# A nanobody against an Mrr-like N-terminal domain protein

The target was a restriction system protein Mrr-like N-terminal domain-containing protein from Hyphomicrobiales: MVNQNRTRETDLVDPALALIAKYGDEDLGLEISILARKLRELVNPTAADLLPLKGRKDDRLSQVIRNLVSHRTLEKKGLATYRTGESLVRGSYVLTEIGKASVKKSWANKLK

The starting binder was a 112-residue nanobody (VHH): EVQLVESGGGLVQAGGSLRLSCVASGITLGNKPVAWYRQPPGNERDWVATIYYTLTFYADSVKGRFTVSRDNAKNTLYLQMNSLEPEDTATYYCWDNKNDIWGQGTLVTVSS

This is the structural model for those sequences.
Amino acid sequence: MVNQNRTRETDLVDPALALIAKYGDEDLGLEISILARKLRELVNPTAADLLPLKGRKDDRLSQVIRNLVSHRTLEKKGLATYRTGESLVRGSYVLTEIGKASVKKSWANKLK
Amino acid sequence: EVQLVESGGGLVQAGGSLRLSCVASGITLGNKPVAWYRQPPGNERDWVATIYYTLTFYADSVKGRFTVSRDNAKNTLYLQMNSLEPEDTATYYCWDNKNDIWGQGTLVTVSS
Repeated sequence: MVNQNRTRETDLVDPALALIAKYGDEDLGLEISILARKLRELVNPTAADLLPLKGRKDDRLSQVIRNLVSHRTLEKKGLATYRTGESLVRGSYVLTEIGKASVKKSWANKLK
Repeated sequence: EVQLVESGGGLVQAGGSLRLSCVASGITLGNKPVAWYRQPPGNERDWVATIYYTLTFYADSVKGRFTVSRDNAKNTLYLQMNSLEPEDTATYYCWDNKNDIWGQGTLVTVSS
């Protein structure tokens, strides 16, 4: 049960890009709170992922998802840019051209 | 040892429907990205659709007409093709990104 196959922050990169590509607006991107919720729905949490955090109401998976955002992982890799605006309660991610190519290269255009 | 076997191709009239199957052996499809490609006569292989987890992606030419799905219990990828057009005539292949393995293909012919 414990120490099996925990979801790592780096494991969330490809699913996050896929979600931004699928549900995000080309110009406005995908809002971070929506991305976080969809990531949790999309991945299959392990038992280790569901372990509660001491003193919190959420679990290890929620912490890893928060870390993806707070560590600016997608931005540091050049895969997405962080966008804010007047009508946004939270920020959003917009894929860069490198991020778009990463999604397409992984599953759309292997032979070419 | 790893094999992908497509089936379900045939001759169909324009406006008709077909469902293609791709059965995998030697690997578990699971949540990995798996795709359909097609090769029209005398042309290169073109990407058609991909499934990754529950996310689906489509080439513009097939959006709204084709649906990709996966049955993990049967280790099988499907392509439901509706409103077929003569331009959909091709040999259809499934492709496993991780192992870079192709099936042998199934021929779809759409007549006027």

In the starting model, the nanobody's CDR2 loop lay across a target helix bearing Pro15, Ala18, Leu19 and Lys22, and reached over to the target's Leu42 and Val43. Near the target's C-terminus, Trp107 rested against binder residues Pro33, Thr50, Tyr52 and Trp95. Numbering is sequential along each chain and follows no antibody scheme.

All structures and binding effects were computed rather than measured. Each design was made by mutating the parent sequence, meaning the best binder up to that point.

## CDR2 and the surroundings of target Trp107

Following Tyr52His, Thr54Asn, Trp95Phe and Asn97Phe, predicted binding was greatly reduced. In the parent sequence, Tyr52 and Trp95 both leaned on target Trp107, Asn97 hydrogen-bonded to the backbone of target Ser106, and Thr54 grazed target Leu42. The variant could not be placed reliably on the target, so its contacts were unknown and no single mutation could be blamed.

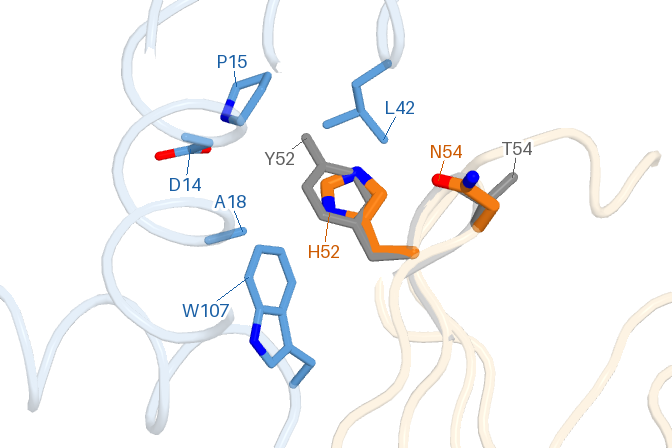
Tyr52His and Thr54Asn overlaid on the parent pose, with old side chains in gray, new ones in orange, and target Asp14, Pro15, Ala18, Leu42 and Trp107 in blue. These views use one predicted model apiece and draw its polar contacts as dashes; the text follows the consensus of the predictions, so the two can differ.

The next design tried Leu55Phe, Thr56Ile, Phe57Met and Asp100Thr; binding dropped, per the model. Leu55 and Phe57 had covered the target helix around Ala18, the backbone of Thr56 had bonded to target Lys22, and Asp100 had touched target Lys110. The CDR2 replacements were all hydrophobic, so shape may have been the difficulty, but there was no dependable pose to check.

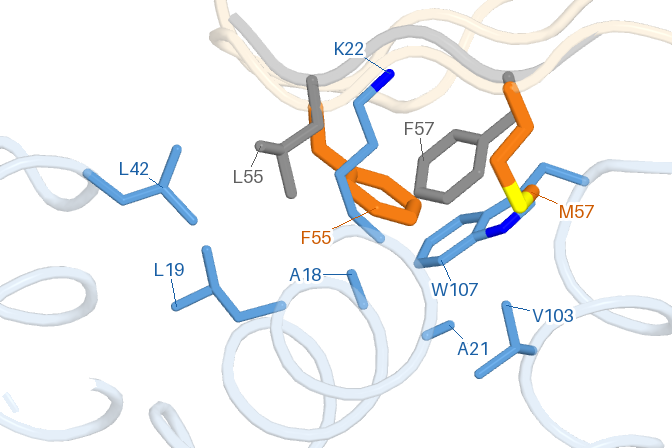
Leu55Phe and Phe57Met overlaid on the parent pose, near target Ala18, Leu19, Lys22 and Leu42.

When Phe57Ile and Trp95Phe were introduced, what we saw was much looser predicted binding. Phe57 had lain against target Ala18 and Lys22, and Trp95 against target Trp107 and Lys110. Shrinking both may have loosened separate parts of the interface at once, although the new arrangement remained uncertain.

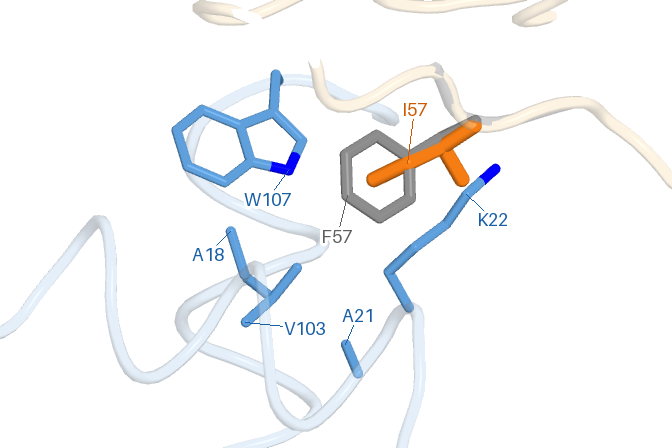
Phe57Ile superimposed on the parent pose, beside target Ala18, Ala21, Lys22, Val103 and Trp107.

Modelled engagement of the target by the Thr54Val variant waned. Valine has nearly the shape of threonine, with a methyl in place of the hydroxyl, so this position may prefer a polar group. The glancing contact of Thr54 with target Leu42 did not explain the loss, and the variant gave no trustworthy pose.

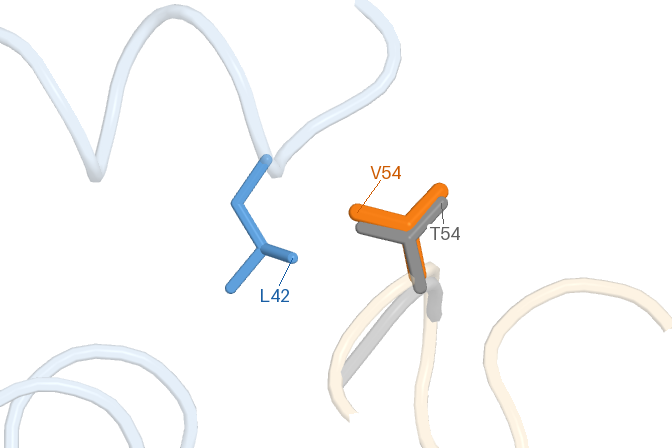
Thr54Val beside target Leu42.

Upon mutation to Pro33Ala, Tyr53Glu, Thr56Ser and Phe57Ile, the complex was predicted to form far less readily. Pro33 had touched target Trp107, Tyr53 had covered target Leu42 and Val43, and Thr56 and Phe57 had met target Lys22. A carboxylate would seem a poor partner for leucine and valine, but with several changes and no settled structure, that was only one candidate cause.

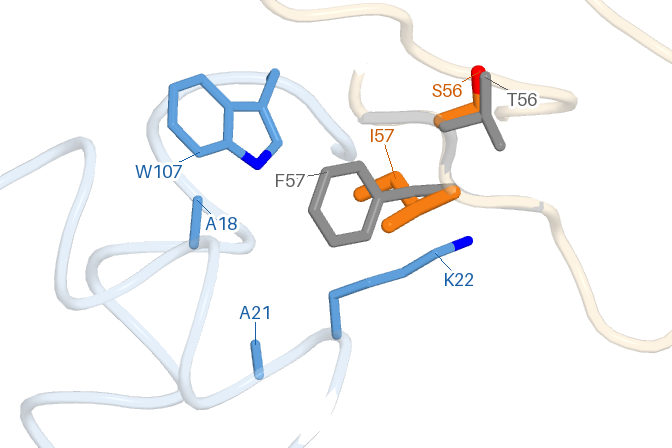
Phe57Ile and Thr56Ser laid onto the parent pose, with target Ala18, Ala21, Lys22 and Trp107.

After Trp95Lys, the nanobody was expected to bind far more loosely. The indole had offered a broad surface to target Trp107 and Lys110. Lysine would remove that surface and bring a positive charge near another, and either could have mattered. No reliable pose emerged to distinguish them.

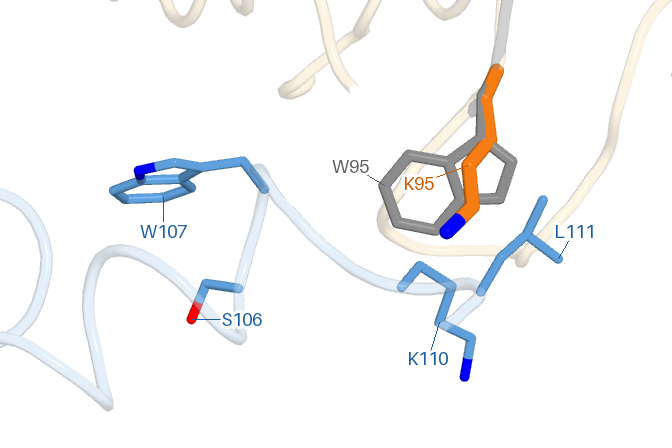
Trp95Lys overlaid on the parent pose, among target Ser106, Trp107, Lys110 and Leu111.

Following Asn31Thr, Thr50Ser, Tyr53Val and Asp100Glu, computed binding was sharply reduced. Asn31 had only brushed target Asn44, and Asp100 had rested on target Lys110. Thr50 had both touched target Trp107 and bonded to its backbone, while Tyr53 lay over target Leu42 and Val43. Trimming those last two side chains plausibly cost nonpolar contact, though the variant's position was unresolved.

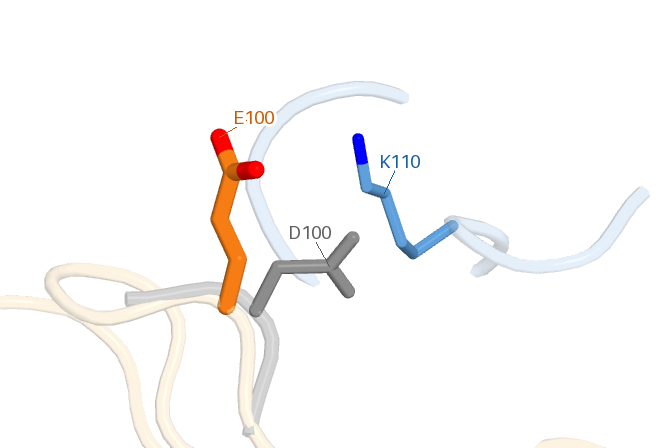
Asp100Glu superimposed on the parent pose, next to target Lys110.

Another design tried Tyr52His alone; binding fell steeply, according to the model. Tyr52 had bridged target Pro15, Ala18 and Trp107, and a smaller, more polar imidazole probably suited that largely nonpolar patch poorly. Again there was no credible pose, and the starting nanobody remained the parent sequence.

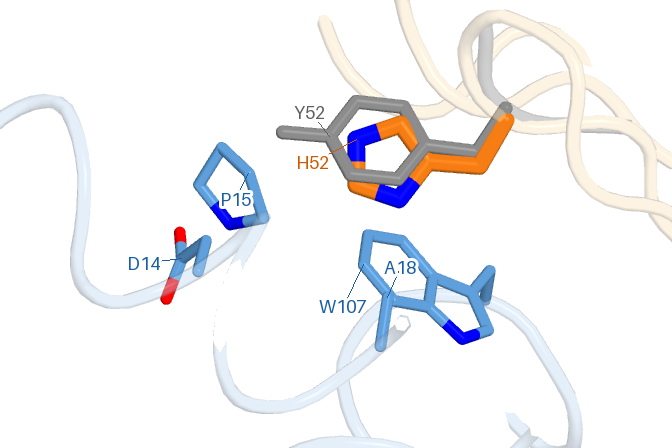
Tyr52His laid onto the parent pose, facing target Asp14, Pro15, Ala18 and Trp107.

When Pro33Met, Tyr52Val, Thr54Asn and Trp95Phe were introduced, we saw tighter predicted binding, and this design became the parent sequence. The nanobody shifted on the target. Met33 now reached target Asp14 and Val103, Val52 sat on target Pro15, and Phe95 had no lasting contact, so all three positions had left target Trp107. Asn54 merely skimmed target Leu42, as threonine had.

Elsewhere, binder Trp47 gained contact with target Lys104, and binder Leu55 with target Lys22, while the hydrogen bonds from binder Tyr37 to target Ala108 and binder Thr56 to target Lys22 were lost. Thr54Asn and Trp95Phe had both appeared in poorer designs, which suggested that the combination and its new pose mattered. No mutation could be credited alone.

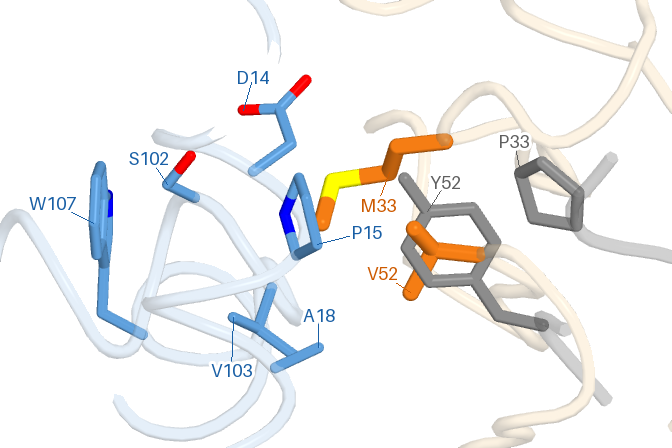
Tyr52Val and Pro33Met with target Asp14, Pro15, Ala18, Ser102, Val103 and Trp107.

## The edges near target Leu42 and Lys110

Predicted engagement of the target by the Asn54Arg and Asp100Tyr variant intensified, and both mutations were carried forward. Where asparagine had hardly reached target Leu42, Arg54 lay against it and hydrogen-bonded to its backbone. Arginine suits such a helix end, with an aliphatic stem for the leucine and a guanidinium for exposed carbonyls. Position 100 had no persistent contact before or after, making Arg54 the likelier contributor, although it was not tested alone.

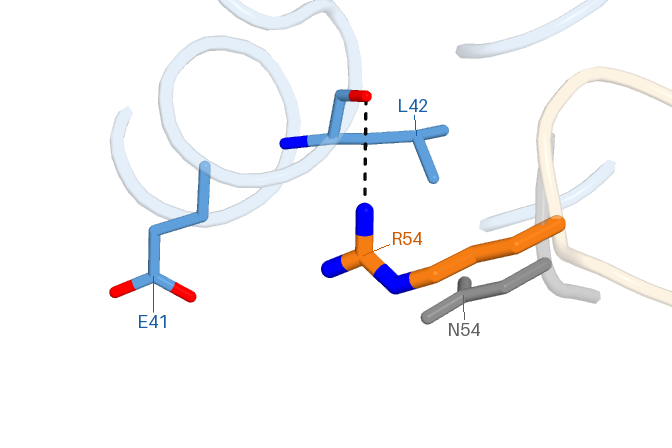
Asn54Arg beside target Glu41 and Leu42.

Upon Phe95Tyr, the modelled complex formed about as readily, and the parent sequence kept its phenylalanine. Neither ring held a stable contact with the target, so the added hydroxyl had no evident partner. Binder Met33 lost its contact with target Val103 at no clear cost.

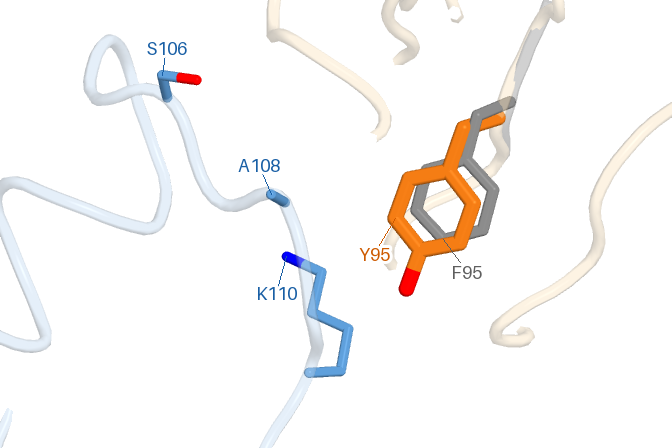
Phe95Tyr with target Ser106, Ala108 and Lys110.

## The target helices around Ala18 and Ser102

After Phe57Ile, the nanobody was expected to bind far more tightly, and this became the parent sequence. Phe57 had touched target Ala18, Ala21, Lys22 and Val103, whereas Ile57 kept only Ala18 and Lys22. The pose shifted again, bringing the binder's framework residues Tyr37 and Trp102 onto target Trp107 and separating binder Trp47 from target Lys105.

The smaller side chain probably let the nanobody settle into a better overall fit. The same mutation had featured in two much poorer designs built on the starting sequence, so either its companions had masked the benefit or it needed the intervening changes.

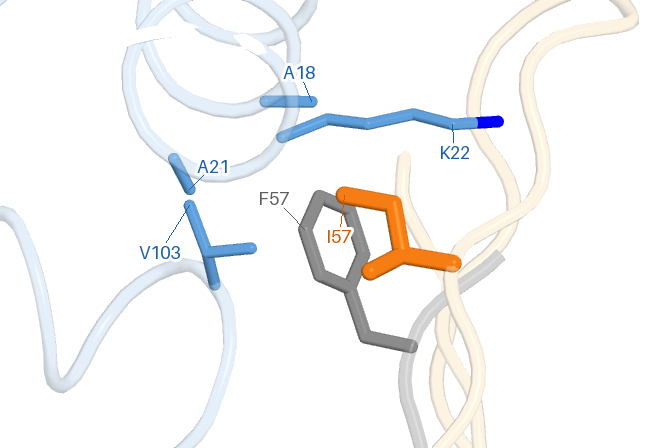
Phe57Ile among target Ala18, Ala21, Lys22 and Val103.

Following Met33Ala and Leu55Arg, predicted binding was greatly reduced. Met33 had spanned target Asp14, Ser102 and Val103, a reach that alanine lacks. Leu55 had nestled among target Ala18, Leu19, Lys22 and Leu42, where arginine would put a charge into a greasy patch beside a lysine. Either could account for the loss, and the variant could not be positioned with confidence.

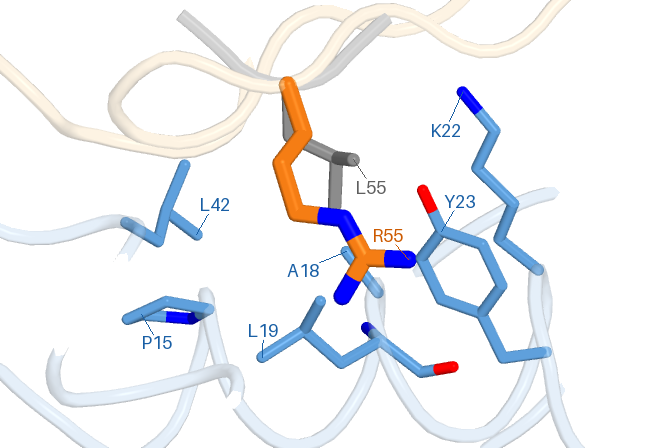
Leu55Arg overlaid on the parent pose, near target Ala18, Leu19, Lys22, Tyr23 and Leu42.

The next design tried Val52Phe, Tyr53Val, Leu55Phe and Asn97Tyr; binding dropped steeply, per the model. Rings replaced Val52, which had met target Asp14 and Pro15, Leu55 in its hydrophobic patch, and Asn97, which had touched target Ser102. Meanwhile position 53 lost the ring that had covered target Pro15, Leu42 and Val43. Crowding in some places and a gap in another seemed plausible, but no firm pose supported that reading.

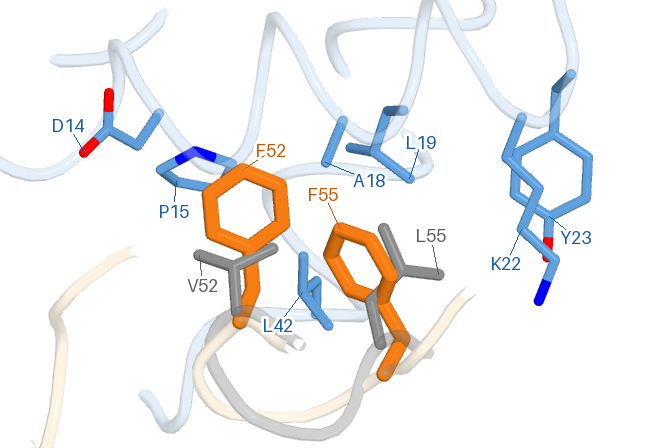
Leu55Phe and Val52Phe superimposed on the parent pose, with target Asp14, Pro15, Ala18, Leu19, Lys22 and Leu42.

When Val52Trp and Asn97Val were introduced, what we saw was far looser computed binding. Val52 already touched target Asp14 and Pro15, so there was probably little room for an indole. The complex was too uncertain to confirm this, and replacing Asn97 beside target Ser102 may have contributed.

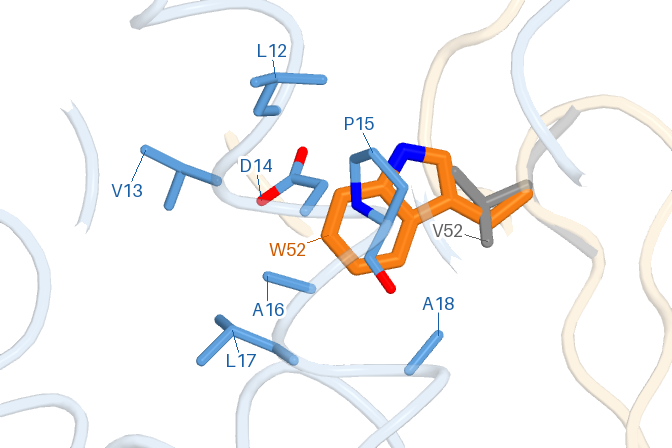
Val52Trp laid onto the parent pose, against the target stretch from Leu12 to Ala18.

Modelled engagement of the target by the single Asn97Val variant waned. Asparagine had rested against target Ser102, whereas valine only grazed target Ser102 and Lys105, and binder Glu44 lost contact with target Trp107. A polar amide apparently fitted here better than a branched hydrocarbon. The loss was smaller than in the preceding design, implying that Val52Trp had added harm of its own.

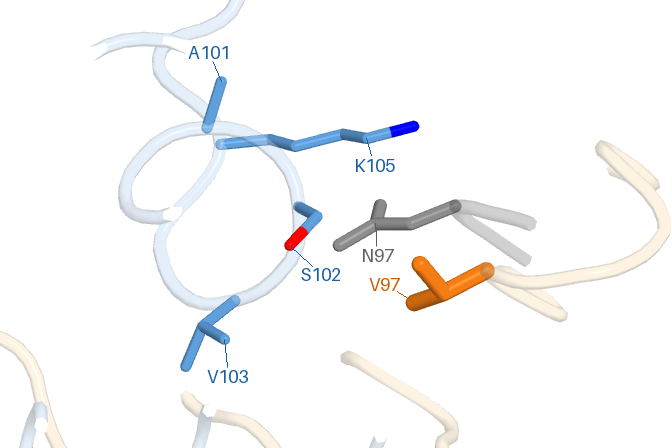
Asn97Val near target Ala101, Ser102, Val103 and Lys105.

Upon Val52Tyr and Ile57Phe, which restored the starting residues, the complex was predicted to form far less readily. Each ring kept its predecessor's contacts, with Tyr52 adding target Ala18 and Phe57 adding target Trp107. However, the pose shifted: binder Met33 came away from target Asp14 and Val103, and binder Tyr37 lost its hydrogen bond to the backbone of target Lys105. The larger side chains seemed to gain local contact at the expense of the wider interface.

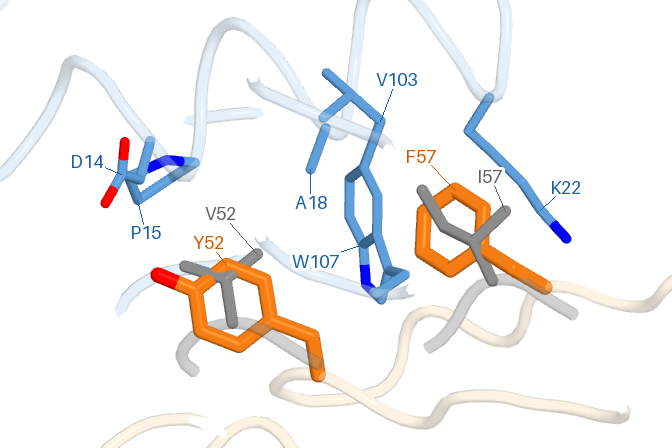
Val52Tyr and Ile57Phe with target Asp14, Pro15, Ala18, Lys22, Val103 and Trp107.

After Tyr53Thr, Leu55Arg, Asn97Gln and Lys98Leu, the nanobody was expected to bind much more loosely. Leucine could not keep the salt bridge from Lys98 to target Asp14. The other mutations altered the hydrophobic cover that Tyr53 and Leu55 gave target Leu42 and lengthened the side chain beside target Ser102. Their effects could not be separated, and no convincing pose was found.

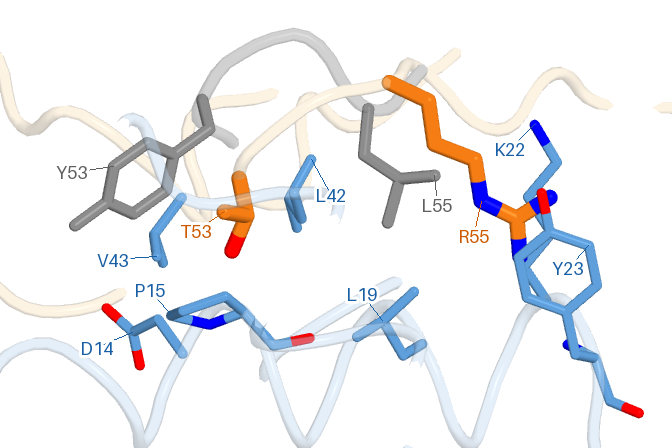
Leu55Arg and Tyr53Thr overlaid on the parent pose, near target Pro15, Leu19, Lys22, Leu42 and Val43.

## The interface as a whole

The best design carried Pro33Met, Tyr52Val, Thr54Arg, Phe57Ile, Trp95Phe and Asp100Tyr. It had a confidently modelled interface and far better predicted binding than the start.

Its sequence was: EVQLVESGGGLVQAGGSLRLSCVASGITLGNKMVAWYRQPPGNERDWVATIVYRLTIYADSVKGRFTVSRDNAKNTLYLQMNSLEPEDTATYYCFDNKNYIWGQGTLVTVSS

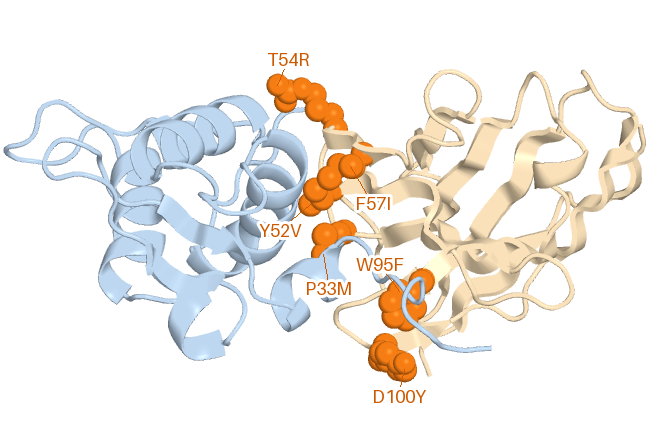
The whole final complex, with the target in pale blue, the binder in pale orange and side chains that differ from the start as orange spheres.

The predictions favored a CDR2 fitted closely to the target helix from Asp14 to Lys22, with compact aliphatic side chains at binder positions 52, 55 and 57. Beside them, the best design kept aromatic Tyr53 over target Pro15, Leu42 and Val43, and used a long hydrogen-bond donor, Arg54, to reach the backbone of target Glu41 and Leu42.

Around that core, the favored pose had a long, flexible Met33 against target Asp14, Ser102 and Val103, polar Asn97 at target Ser102, and positive Lys98 paired with target Asp14. Binder Thr50 and Tyr37 bonded to the target backbone at Val103 and Lys105, and the binder's Thr56 backbone bonded to target Lys22. The nanobody's framework residues Tyr37, Glu44, Arg45 and Trp102 gathered around target Trp107, while its positions 95 and 100 made no steady contact.

In this pose, the predictions disfavored phenylalanine at binder position 57 and valine at 97. They also went against designs with large rings at 52, arginine or phenylalanine at 55, or no ring at 53, although those changes were only seen alongside others. Overall, they preferred side chains that let the whole nanobody sit well over those that simply touched more of the target.